# Nanobody variants against a BetR domain protein

The target is a BetR domain protein from Lactobacillales.

Target sequence: MDGRLLKAKIVIKGMKIEEFLTKANEYGKLDRSKYYRVLRGEDEFDRSEILTISKTLDLSDNEMLDIFFKQEVS

Starting nanobody, numbered sequentially along the chain: DVQLVESGGGLVQPGGSLRLSCAASGFTDNSYFMGWFRQAPGKEREFIGTIDWDLGFLWYAVSEKGRFTISRDNSKNTLYLQMNSLRPEDTAVYYCARSRGIISLSYVDYWGQGTLVTVSS

Predicted starting complex, target first:
Amino acid sequence: MDGRLLKAKIVIKGMKIEEFLTKANEYGKLDRSKYYRVLRGEDEFDRSEILTISKTLDLSDNEMLDIFFKQEVS
Amino acid sequence: DVQLVESGGGLVQPGGSLRLSCAASGFTDNSYFMGWFRQAPGKEREFIGTIDWDLGFLWYAVSEKGRFTISRDNSKNTLYLQMNSLRPEDTAVYYCARSRGIISLSYVDYWGQGTLVTVSS
């Protein structure tokens, strides 16, 4: 999961993180502590959370692939 | 009941190829990930790759470097793992999994019983 690209997409949509989390929870469930754990590399988003984020940000298939399905360089 | 049954394991020489199958039954929808994991003797179960069963998106472990290919046949409800250029370190029990997540073992809801792959001359 590419956390920098995810944060960039939130900014492009003109949202602060708290606005994004509020809006995401209108489409599904996305816990604030889970969001930060995943961005710290301590967890991963599950399938329902990936779809929730994708709906909230109106991501294309390629954007979903780049953020969630592209392995980070290690 | 959800069942995952792996098959296609066996003995193969280094440099060889093998295709594993995972027959899935008892599923009511396509809203999940399916993946392959393996466990070598004395090691932790490790991630190989995942496919989103509905959307078809693929994710692979970096360590495989294109030697392994995941595919599916929706008409047979079957997941495949094509393994090429096999090495002795690929010797492991290979597991099919249905998961809520891409990589983590903790998100796996259903495991198959596994199929043994032995790479040895």

All structures and binding effects here are computed estimates that would need experimental confirmation.

## The CDR loops at the interface

The first mutant carries Y32F in CDR1, and its predicted binding is enhanced. Both rings only graze target R47, so the contacts do not explain why removing the hydroxyl helps. This mutant becomes the working design.

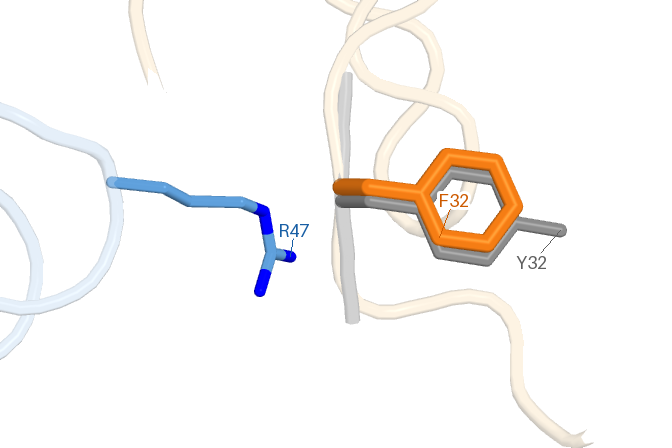
Y32F beside target R47, with the old side chain in gray, the new one in orange and the target in blue. Only one of the repeated predictions is pictured each time, with dashes for its possible hydrogen bonds; the description keeps to bonds found in a majority of the models.

The predicted affinity conferred by F57P in CDR2 falls far below that of the working design. The phenylalanine lies against a helical patch formed by target D61, M64, L65 and F69, whereas proline finds no lasting contact. The nanobody shifts, gaining some packing elsewhere but losing two CDR3 backbone hydrogen bonds to target E44. The ring probably helps set the binding orientation, and F57 stays.

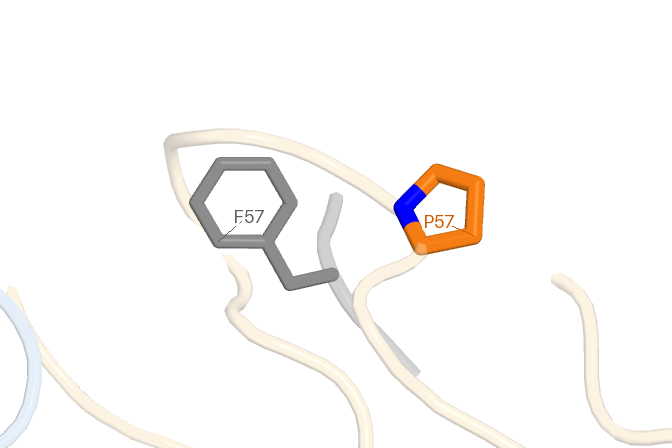
F57P, with the old binder laid onto the new pose and no target residue near enough to draw.

Under D54E, I103K and L105E together, modelled binding is better. Binder position 54 keeps its salt bridge to target R47, 103 keeps its backbone hydrogen bond to target E44, and 105 has no persistent contact either way. The contacts single out none of the edits, and all three enter the working design.

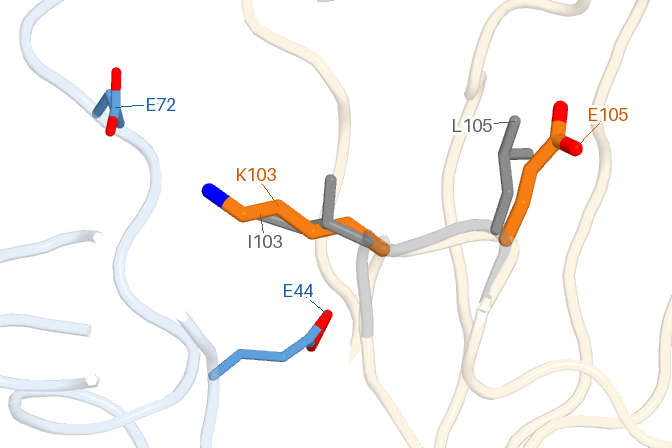
I103K and L105E, with target E44 and E72.

## Around target R47

With D52I in CDR2, predicted binding is greatly diminished. The aspartate forms a salt bridge with target R47, which a branched hydrocarbon cannot do. Losing that charge pair is a likely cause, although the mutant cannot be placed reliably on the target.

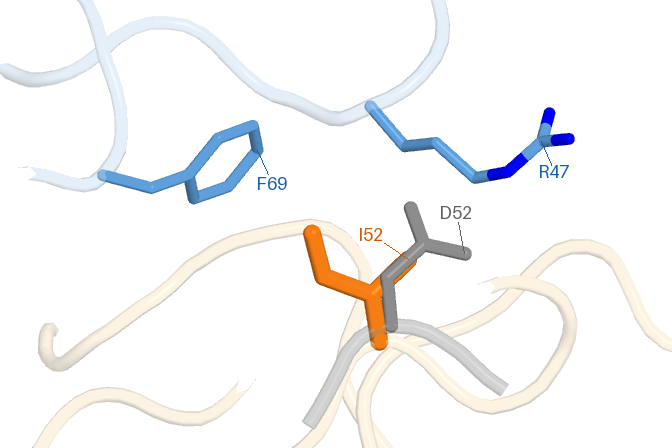
D52I, with target R47 and F69.

The computed affinity of F33P in CDR1 trails the working design's by a wide margin. Binder F33 rests against both target R47 and F69, and with proline no dependable binding orientation emerges. Proline removes the aromatic surface and constrains the backbone, and either could matter.

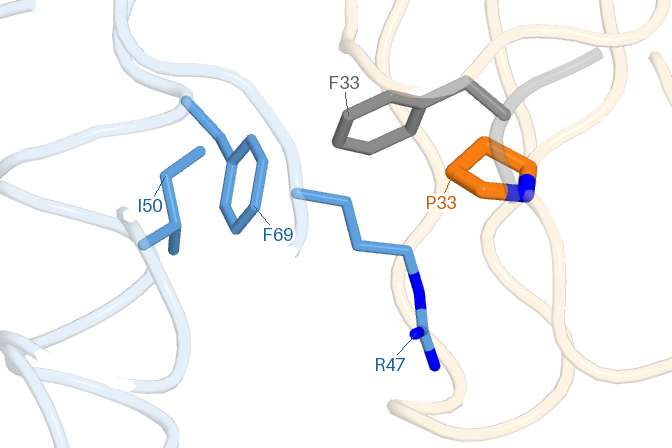
F33P, with target R47, I50 and F69.

Under D52Q, binding is predicted to be far worse, and the geometry of the complex is again uncertain. Glutamine can hydrogen-bond but has no charge to pair with target R47. Taken with isoleucine, this suggests that the position needs a carboxylate, since polarity alone does not suffice. The working design keeps D52 and F33.

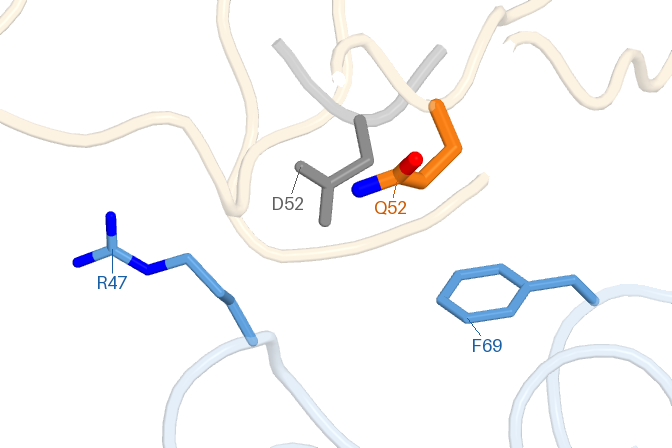
D52Q, with target R47 and F69.

## CDR3 and the edge of CDR1

The next mutant carries I102R in CDR3, and predicted binding is essentially preserved. Arginine retains isoleucine's backbone hydrogen bond to target E44 and its packing against F69, while also reaching target I50 and hydrogen-bonding to the F68 backbone. The cost of partly burying a charge may offset these additions. I102 stays.

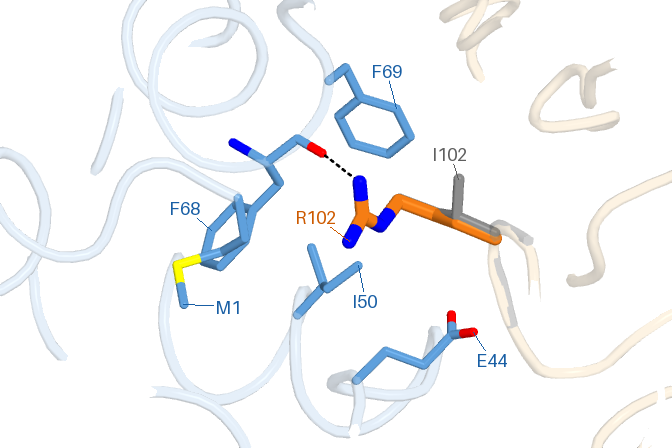
I102R among target E44, I50, F68 and F69.

The modelled affinity conferred by F32H roughly equals that of the working design. Histidine, like phenylalanine, only brushes target R47, and new packing between binder W59 and target E72 brings no evident benefit. The edit is not carried forward.

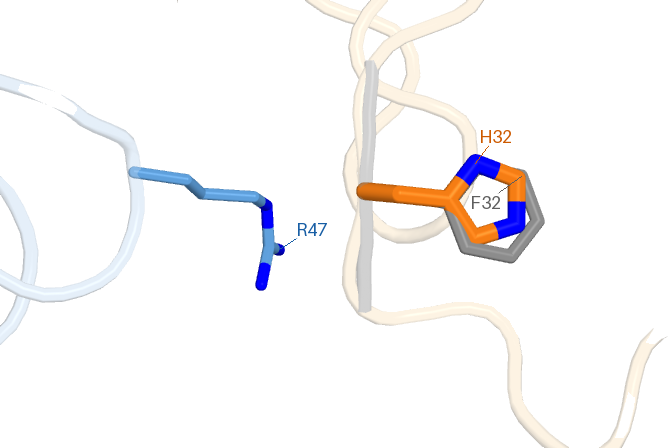
F32H beside target R47.

## The target's acidic loop and helical patch

Under Y107Q in CDR3, computed binding is much worse. Tyrosine hydrogen-bonds to target K34, D43 and the E44 backbone, and lies against E44 and D46. Glutamine keeps only the packing on E44. This acidic loop appears to suit a rigid ring with a polar tip better than a flexible amide.

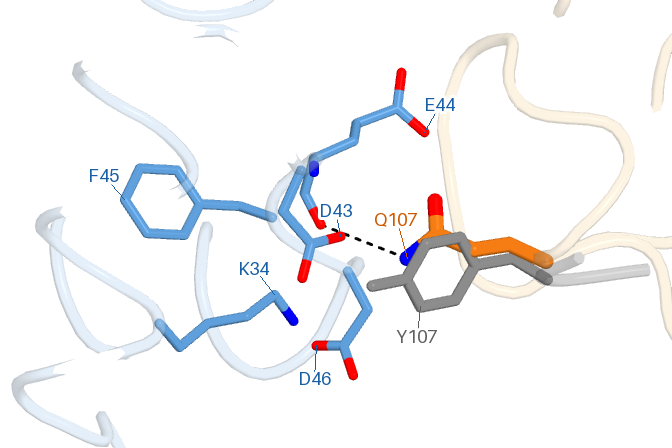
Y107Q, with target K34 and the stretch from D43 to D46.

With F57L in CDR2, predicted binding is sharply diminished. Leucine still touches target D61 but loses M64, L65 and F69. Binder W59 picks up L65, but binder F33 loses target F69, and binder Y60 loses a backbone hydrogen bond to target Q71. Hydrophobicity alone seems insufficient here without the reach and breadth of the ring.

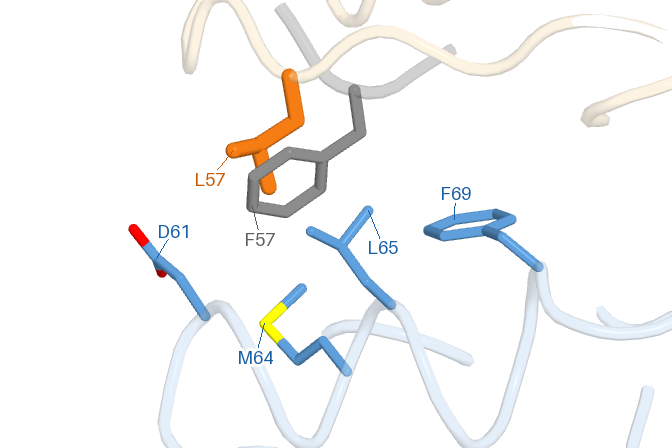
F57L, with target D61, M64, L65 and F69.

The expected affinity with Y107H lies far below that of the working design. Histidine keeps the hydrogen bond to target D43 and the packing on E44, but gives up K34, D46 and the bond to the E44 backbone. Extra packing by binder D52 and S104 does not compensate. The smaller ring probably cannot span all of tyrosine's partners. Both Y107 and F57 remain.

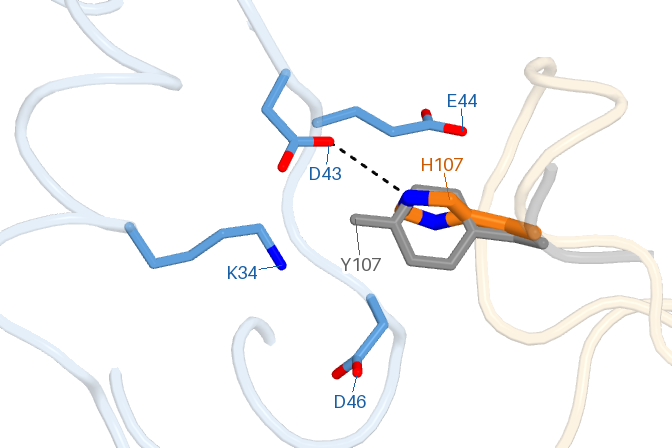
Y107H, with target K34, D43, E44 and D46.

## CDR1 and CDR3 against target R47 and F69

Under R100Y in CDR3, predicted binding is worse. Either residue makes the same main-chain hydrogen bond to the backbone of target R47, so direct contacts do not explain the drop. Arginine, which is retained, may offer some electrostatic attraction to the nearby acidic loop.

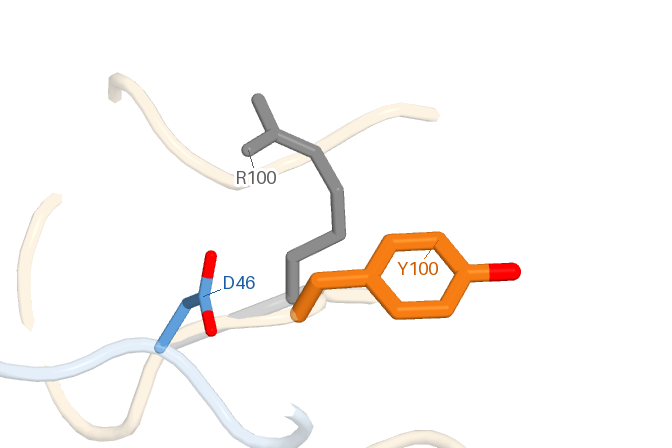
R100Y near target D46.

In the S31W mutant, modelled binding is about preserved. Serine and tryptophan alike only skim target R47, suggesting that this CDR1 position has room for bulk but little to gain from it. The working design keeps serine.

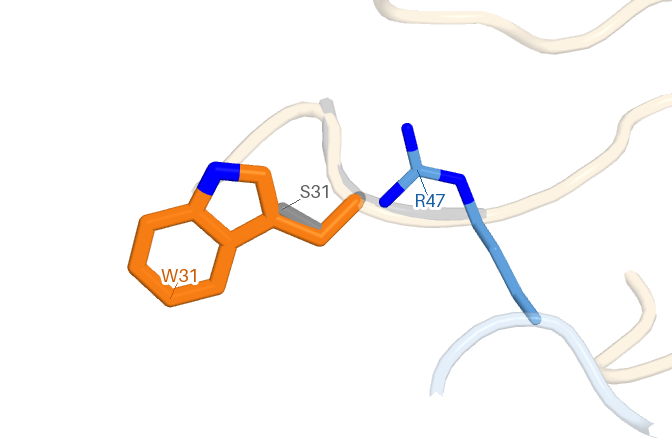
S31W beside target R47.

The predicted affinity conferred by F32W, F33L and R100K together trails far behind the working design's. Binder position 32 remains marginal, and 100 keeps its backbone bond to target R47. Leucine at 33 still meets R47 but loses target F69. Elsewhere, binder Y107 gains packing on target F45 but loses its bond to D43, and the bond from binder Y60 to target Q71 disappears. Removing the F33 ring is a plausible cause, but this mutant cannot separate the edits, and none is kept.

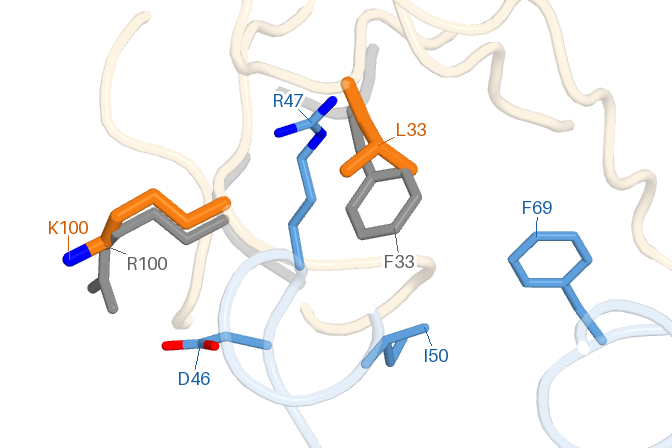
F33L and R100K, with target D46, R47, I50 and F69.

Under I102W, computed binding is far worse. Tryptophan keeps the backbone bond to target E44 and the contact with F69, but binder F57 loses its own contact with F69, while binder V62 gains one with target V73. Since flexible arginine is tolerated at 102, the trouble may be a rigid indole disturbing the packing around F69. Isoleucine stays.

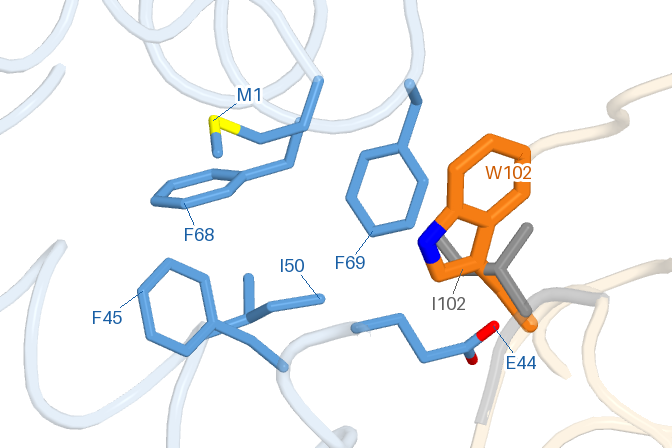
I102W among target E44, F45, I50, F68 and F69.

## Along CDR2

With the reversion E54D, predicted binding is essentially preserved. Both acids form the salt bridge to target R47, so their length seems to matter little. This suggests that the earlier three-edit gain owes more to I103K, L105E or both. E54 remains in the working design.

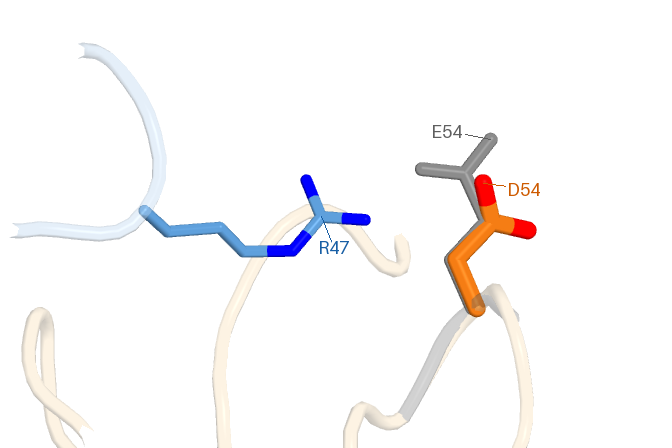
E54D beside target R47.

The predicted affinity conferred by W59S exceeds that of the working design. Tryptophan here simply leans on target F69. Serine keeps that contact and adds hydrogen bonds to the F69 backbone and to target Q71. A small polar residue appears to suit this spot, where the target's helix gives way to a loop, and the edit is kept.

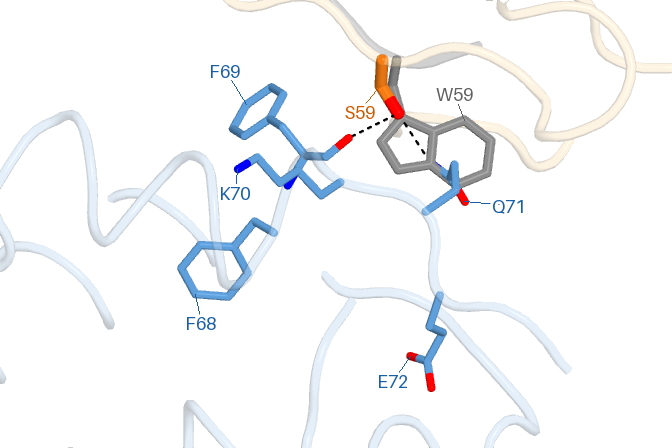
W59S, with the target stretch from F68 to E72.

## The whole interface

The best design in the series carries Y32F, D54E, W59S, I103K and L105E. It is predicted to bind far better than the starting nanobody, with a confidently modelled interface.

Final sequence: DVQLVESGGGLVQPGGSLRLSCAASGFTDNSFFMGWFRQAPGKEREFIGTIDWELGFLSYAVSEKGRFTISRDNSKNTLYLQMNSLRPEDTAVYYCARSRGIKSESYVDYWGQGTLVTVSS

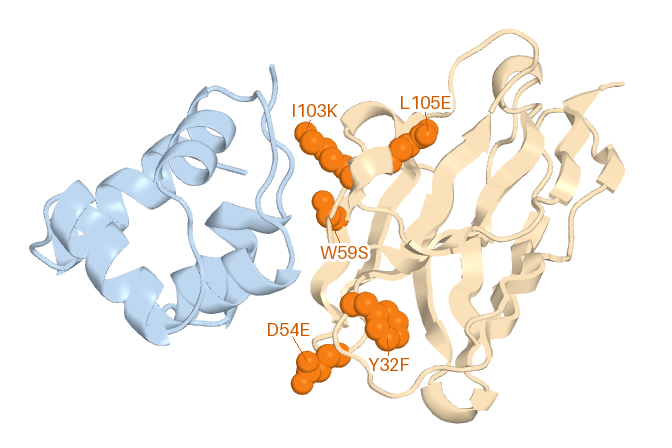
The final complex, with the target in pale blue, the binder in pale orange and the side chains that differ from the start as orange spheres.

The predictions favor a binder that meets target R47 with two carboxylates, aspartate at 52 and either acid at 54. They favor phenylalanine at 33, bridging target R47 and F69, and at 57, covering the helical patch. Serine at 59 supplies hydrogen bonds at the end of that helix.

In CDR3, the backbone at 100 bonds to target R47 and that of 102 to 104 to target E44, while tyrosine at 107 links target K34 with the acidic loop. Arginine is preferred to tyrosine at 100, and isoleucine or arginine serves at 102. Binder positions 31 and 32 are more permissive, though phenylalanine outranks tyrosine at 32.

The changes to avoid, on these predictions, are neutral residues at 52, proline at 33 or 57, smaller replacements for the rings at 57 and 107, and tryptophan at 102.